Designing a minibinder against an SgcJ/EcaC family oxidoreductase

The target is an SgcJ/EcaC family oxidoreductase from Pseudomonadota, possibly a single domain of the full protein.

Target sequence: MSTPHEDEQAIQTLIAQWARAVSAGDLDGILACYAEDVEAYDAIGRLRFQGLEAYGAHWRECMAYCNNGMVFDVHEPRVRVDGDLAVSYFPVRCGGENDKGKEQVGWMRMSSAYQRLNGQWKIVHEHSSVPFDPMTLKIMEDAAP

Starting binder, with 63 residues in three helices: FIDEEENKYVDAANAELQRLIADPGSKATPQSVAEVKQNLIAYGITGFQKYLDEAEAILERVR

Here is the predicted structure of the unmutated complex.
Amino acid sequence: MSTPHEDEQAIQTLIAQWARAVSAGDLDGILACYAEDVEAYDAIGRLRFQGLEAYGAHWRECMAYCNNGMVFDVHEPRVRVDGDLAVSYFPVRCGGENDKGKEQVGWMRMSSAYQRLNGQWKIVHEHSSVPFDPMTLKIMEDAAP
Amino acid sequence: FIDEEENKYVDAANAELQRLIADPGSKATPQSVAEVKQNLIAYGITGFQKYLDEAEAILERVR
């Protein structure tokens, strides 16, 4: 059995691995981090995505607007572990190169839940959001941490 | 995320939305208003043209 400190380190490693896969446009590497029954609340699209097939299709669609991968910089992730369950929360600086070759980046925030499955930590829930001004409908100015 | 020039499309669509909300002759409903807003916010995050197109299509339908 691992200690809470070892488990926190494993979650931090998983987050870094996941973020590296996103940055590289490595869809297989991204999807390997999720449980098969993951439930995700993305900042866009549907109310929810249930299961890796649906969320994988969503990831594939989102990556289609990127030319050479994505900017995806996780900022100081917080991790809390209790037994076989963990949560994380952090801002992430993300974006990509548009079809004119110009980099367009901004900040969003993510909260994720993890479960130890067959000795491995997997993402079982993921929630991301972007703050916006409800009057102008514009994404709020970057409040970099 | 969209840039300053792309934000002008959001400004234009939001202005048209506000005009239609105020127009008693329009077909705007709370549901159609929410759908326009959701698509404009998604456009702001992604720059994905389909969201701006959908927002504009809804605006045309409720005009």

The site on the target includes loop residues Ala43 and Ile44, helix residues Glu61 and Tyr65, a strand and loop region from Asn98 to Val105, and a loop stretch from Val130 to Glu141. All structures here are models, and the effects on binding are estimates that no experiment has tested. Each step edits the binder and is compared with the current lead, the best design up to that point.

1. What happens with F1D/D3W/K37Y/F48G? The variant is predicted to bind far more weakly and cannot be placed reliably on the target. In the starting binder, Phe1 lies against target residues including Val105, Val130 and Ile139, while Asp3 forms a salt bridge with target Lys102. Binder Lys37 and Phe48 rest against target Leu137 and Tyr65, respectively. Any of these edits could be responsible.

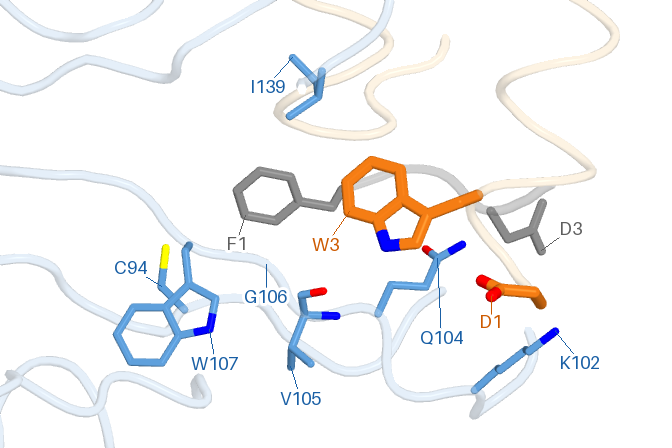
F1D and D3W, laid onto the earlier pose near target Lys102, Val105 and Ile139, with old side chains gray, new ones orange and target residues blue. In every panel, a dashed line is a polar contact in that particular model; the text goes by what most predictions agree on, which may be fewer bonds.

2. How does F1L/N7Q/V10A/I41V fare? Predicted binding is essentially unchanged, so the starting design stays. Binder Leu1 keeps target Val105 and Ile139, trading Cys94 and Val130 for Glu141. In the first helix, Gln7 still meets target Lys138, and Ala10 gives up only a faint contact. Binder Val41 keeps target Phe132 and adds Leu137. Small gains and losses may cancel.

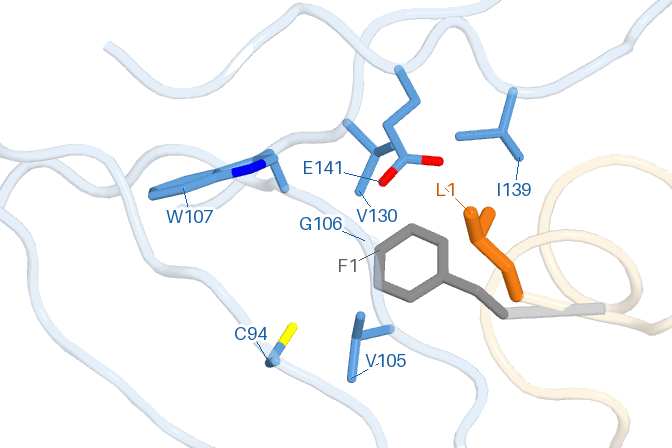
F1L beside target Val105, Gly106, Ile139 and Glu141.

3. What about F1P alone, at the binder's N-terminus? Predicted affinity is higher, and this becomes the current lead. Pro1 merely grazes target Gln104, Val105 and Gly106, where phenylalanine made broad contact. The contacts do not explain the gain, though proline may help by restraining the end of the chain.

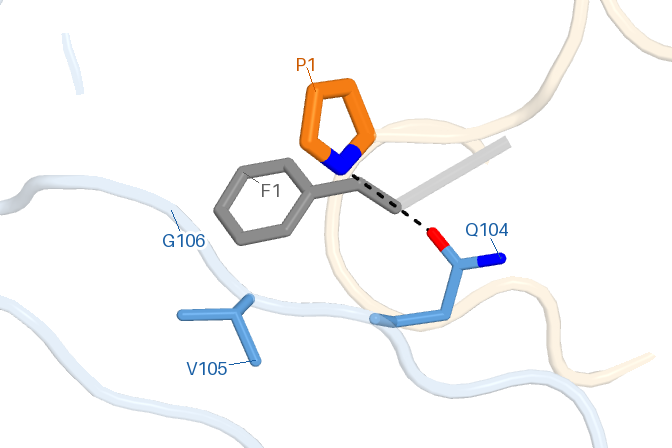
F1P near target Gln104, Val105 and Gly106, with the old binder laid onto the new pose.

4. What does N7Y do in the first helix? It is predicted to be helpful and is carried forward. Like asparagine, binder Tyr7 lies against target Lys138, but it also hydrogen bonds to the backbone of target Ile139. The ring plausibly covers more of lysine's hydrocarbon stem while extending a polar tip.

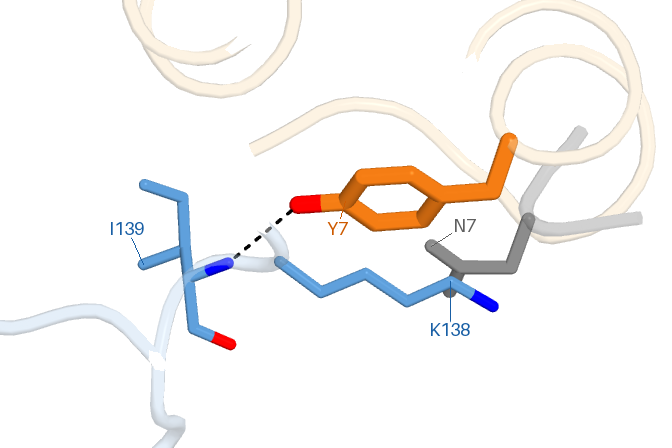
N7Y with target Lys138 and Ile139.

5. And E6Q, next door? Predicted affinity stays about level, and the edit is not kept. Binder Glu6 only brushes target Asn98, Lys102 and Gln104, whereas Gln6 hydrogen bonds to Gln104. Elsewhere, binder Lys50 engages target Tyr65 and binder Thr46 loses target Ile44. A new hydrogen bond need not bring a net gain.

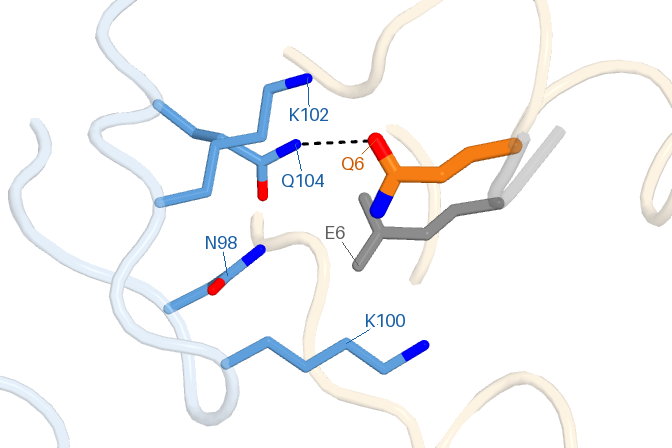
E6Q among target Asn98, Lys102 and Gln104.

6. Where does P1L/I2Y/K37Y/F48M take us? It is strongly disfavored by the calculation, which finds no dependable bound arrangement. The edits replace binder residues lying by target Val105, Gln104, Leu137 and Tyr65, in that order. K37Y also appears in step 1, making a bulky ring there a suspect, but neither step isolates it.

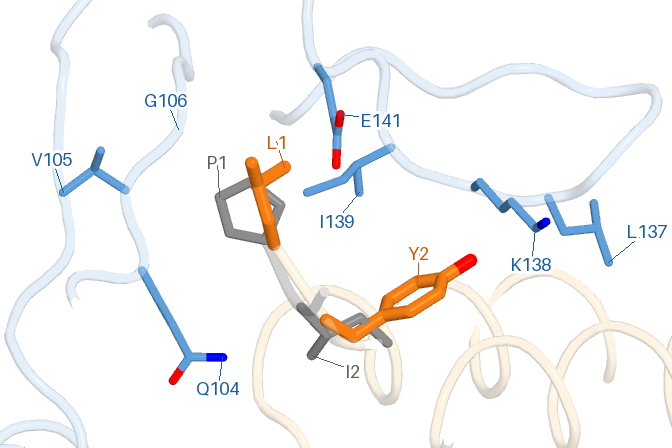
P1L and I2Y near target Gln104, Val105 and Ile139.

7. What follows from I2L/L40I/F48M/Q49S? This design is predicted to bind more tightly and becomes the current lead. Binder Met48, in the loop before the third helix, keeps target Tyr65 and exchanges Cys62 for Asn98 and Asp99. Where glutamine only skimmed target Lys100, binder Ser49 hydrogen bonds to both Asp99 and Lys100, and the backbone of binder Gly47 now bonds to target Asn98. Binder Leu2 and Ile40 contact much what their predecessors did, while Tyr7 loses its hydrogen bond. The new polar network is a likely source of the gain, but no single edit can take the credit.

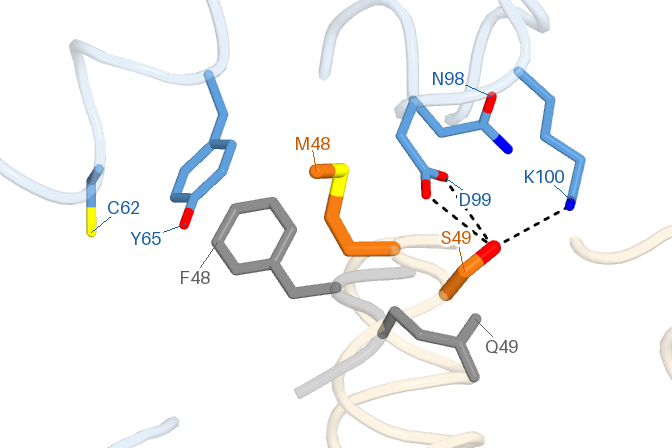
F48M and Q49S with target Tyr65, Asn98, Asp99 and Lys100.

8. What comes of D11L in the first helix? Predicted binding is sharply reduced. Binder Asp11 forms a salt bridge with target Lys138, while leucine rests against target Thr136 instead, and binder Val10 also loses Lys138. The nonpolar contact apparently cannot replace the charge pair.

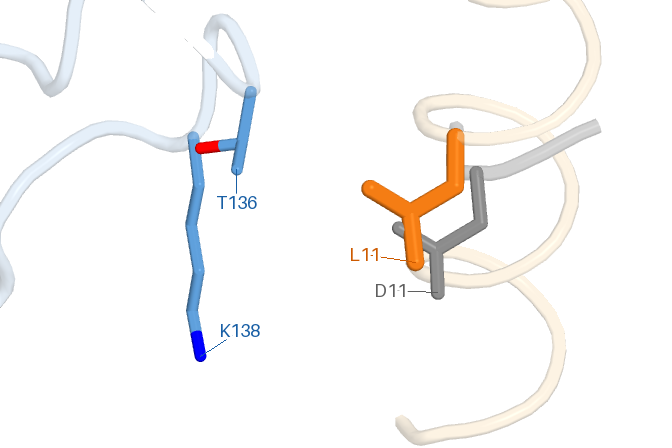
D11L beside target Thr136 and Lys138.

9. How does I40M behave in the second helix? Predicted affinity is lower. Both side chains meet target Leu137, so the contacts give no clear reason. Flexible methionine may fit less snugly than a compact, branched residue.

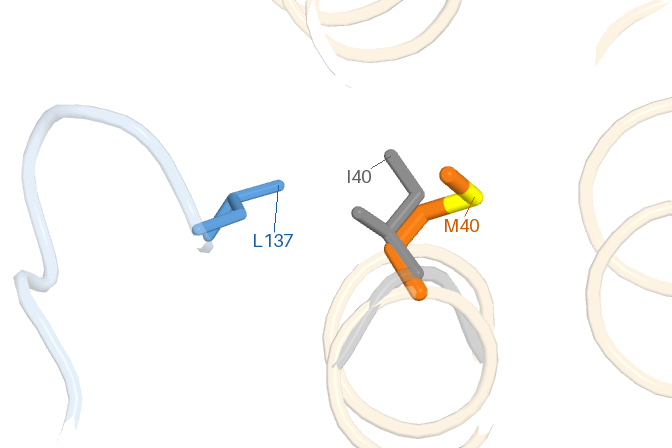
I40M next to target Leu137.

10. What is the effect of G47K, just past that helix? The edit is predicted to be very harmful. Binder Lys47 reaches target Gln104, but the backbone hydrogen bond to target Asn98 disappears. So do the salt bridges from binder Asp3 and Glu6 to target Lys102, and binder Ala42's contact with target Ile44. The loop may need a backbone shape that glycine adopts most easily.

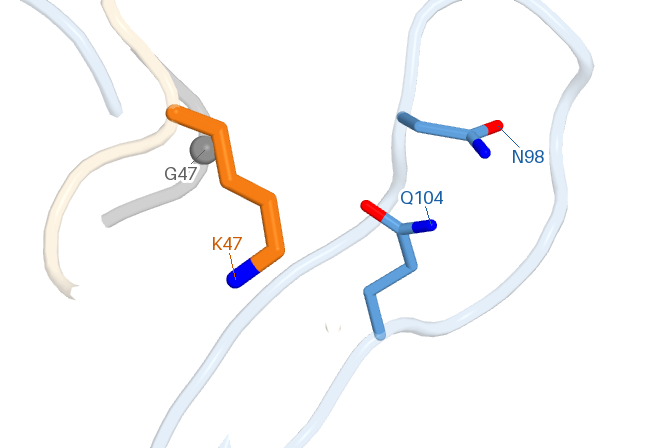
G47K with target Asn98 and Gln104.

11. What of P1N/G44Y/S49N/K50T? The calculation disfavors it by a wide margin. Binder Tyr44 gains contacts with target Gln104, Lys138 and Ile139, and Asn1 keeps a backbone bond to Gln104. However, binder Asn49 holds target Lys100 without Asp99, and Thr50 gives up lysine's contacts with target Glu61 and Tyr65. Those losses may outweigh the gains, or the new ring may crowd the interface.

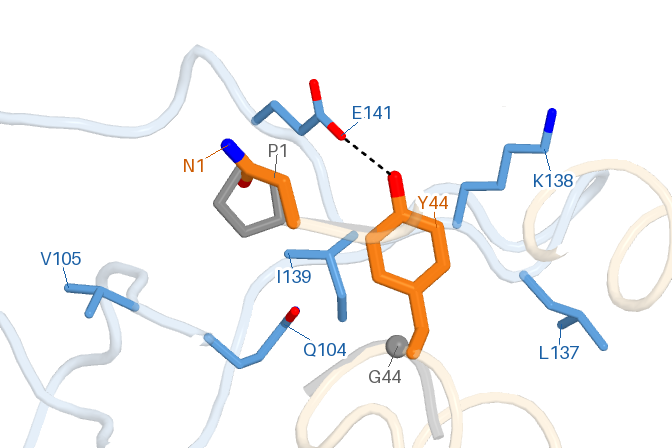
P1N and G44Y near target Gln104, Lys138, Ile139 and Glu141.

12. What does I41V do by itself in the second helix? It is predicted to be harmless but offers no advantage, so isoleucine stays. Binder Val41 touches the same target residues, Phe132 and Leu137. This nonpolar patch seems content with a slightly smaller branched side chain.

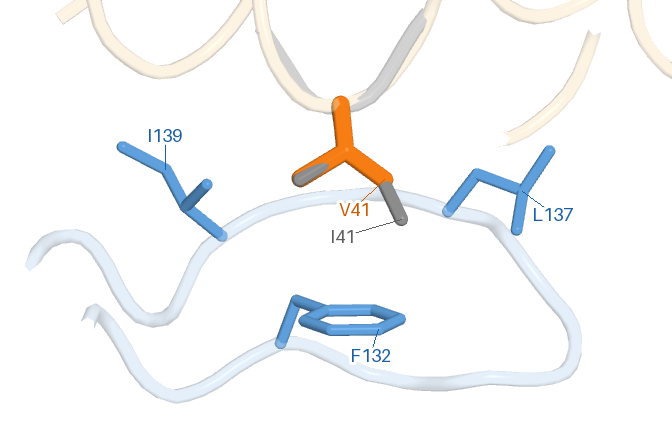
I41V beside target Phe132 and Leu137.

13. And if the edit is I40D? Predicted affinity is much lower, and the model cannot settle on a bound position. Binder Ile40 sits against target Leu137. Aspartate would put a charge against that hydrocarbon, probably shedding water with no partner to compensate.

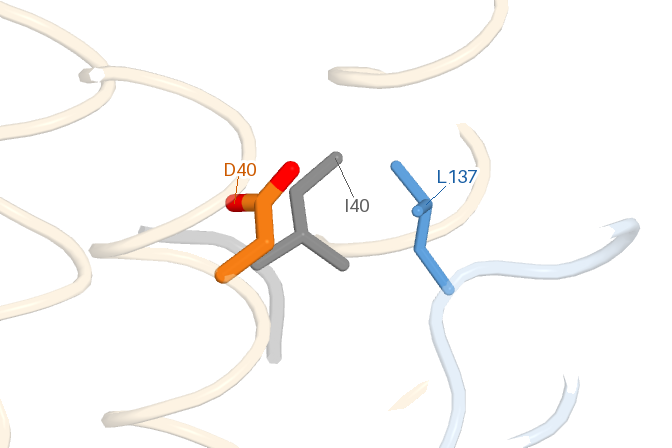
I40D next to target Leu137.

14. How is I41W received? The variant is predicted to bind much more weakly. Binder Trp41 retains target Phe132 but loses Leu137. Since valine and isoleucine both suit this spot, the large ring probably exceeds the space available.

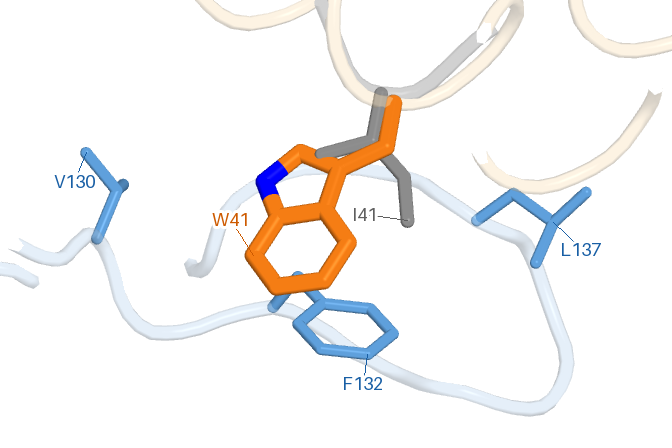
I41W near target Val130, Phe132 and Leu137.

15. What does K50L change in the third helix? Predicted binding is about the same, and lysine is retained. Binder Leu50 gives up the salt bridge to target Glu61 and the hydrogen bond to target Tyr65, yet still leans on the tyrosine ring. Covering that ring may matter more than the charge, so not all salt bridges appear equally valuable.

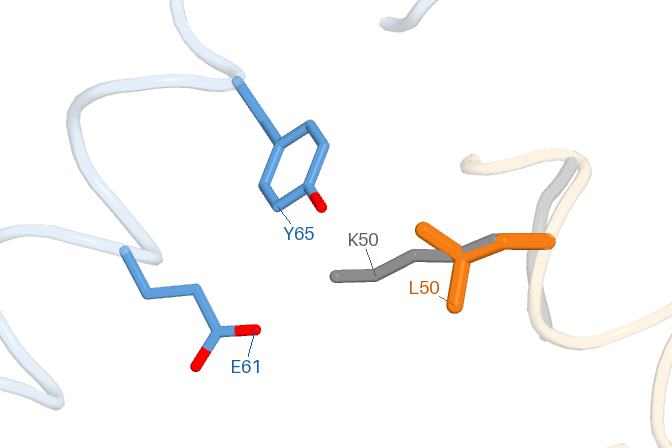
K50L with target Glu61 and Tyr65.

16. What about T46A, at the end of the second helix? Predicted binding is greatly reduced. Binder Thr46 makes only glancing contact with target Ile44, Asn98 and Gln104, whereas binder Ala46 and Ile45 both settle against target Ile44. The contacts leave the loss unexplained, although threonine might help shape the following loop.

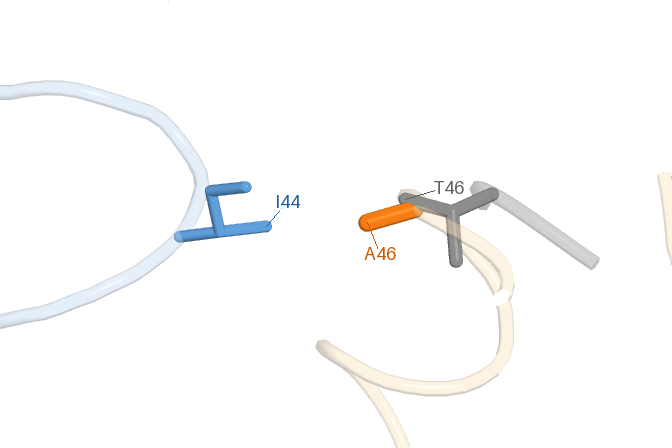
T46A beside target Ile44.

17. How does D3N/K37A/I41L/I45L turn out? It is disfavored by the calculation. Binder Asn3 cannot keep aspartate's salt bridge with target Lys102. Binder Ala37 and Leu41 preserve the earlier partners, and Leu45 adds target Ile139 to Val130. The missing charge pair is a plausible cause, though altered packing could contribute.

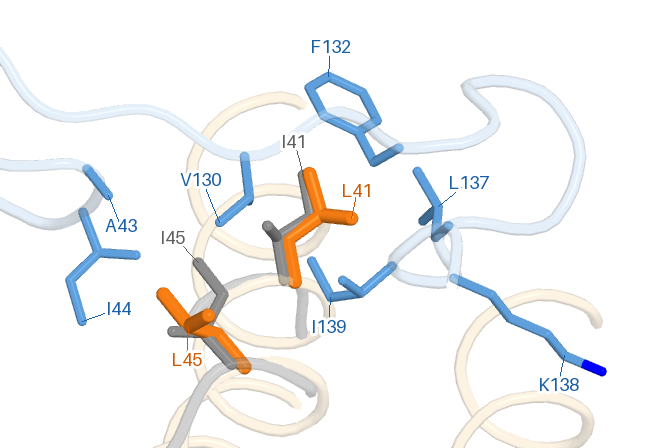
I45L and I41L among target Val130, Phe132, Leu137 and Ile139.

18. What does L2P do in the N-terminal loop? The calculation finds little difference, and the current lead stands. Binder Leu2 lightly touches target Lys102 and Gln104, while Pro2 lies against target Ile139, and binder Glu6 gains a hydrogen bond to target Asn98. This position seems fairly tolerant.

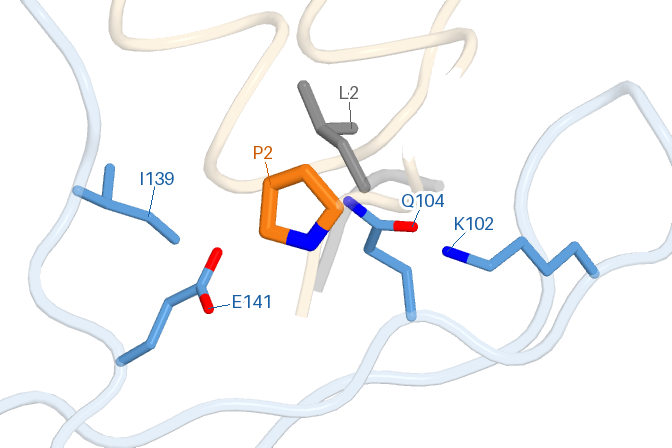
L2P near target Lys102, Gln104 and Ile139.

The best design overall comes from step 7 and carries F1P/I2L/N7Y/L40I/F48M/Q49S. It is predicted to bind far more tightly than the starting design, with a confidently modeled interface.

Final sequence: PLDEEEYKYVDAANAELQRLIADPGSKATPQSVAEVKQNIIAYGITGMSKYLDEAEAILERVR

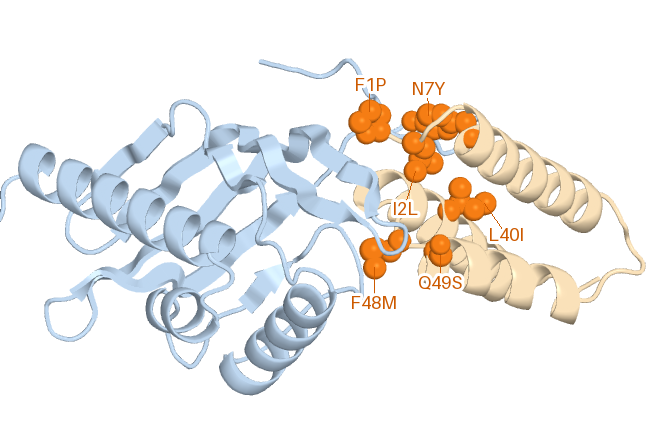
The final complex, with the target pale blue, the binder pale orange and side chains that differ from the start as orange spheres.

So what does this target want from a binder? The predictions favor branched, nonpolar side chains of moderate size at binder positions 40 and 41, against target Leu137 and Phe132. Target Lys138 is well served by an aromatic ring at position 7 and a negative charge at 11. Proline is favored at position 1, and an acid at 3, facing target Lys102, is probably worth keeping.

Around the end of the second helix, the predictions favor retaining binder Thr46 and Gly47, with Met48 and Ser49 as part of a combination that engages target Asn98, Asp99 and Lys100. Position 50 accepts lysine or leucine against target Tyr65. The calculations argue against aspartate or methionine at 40, tryptophan at 41, leucine at 11, alanine at 46 and lysine at 47, and cast less certain doubt on tyrosine at 37.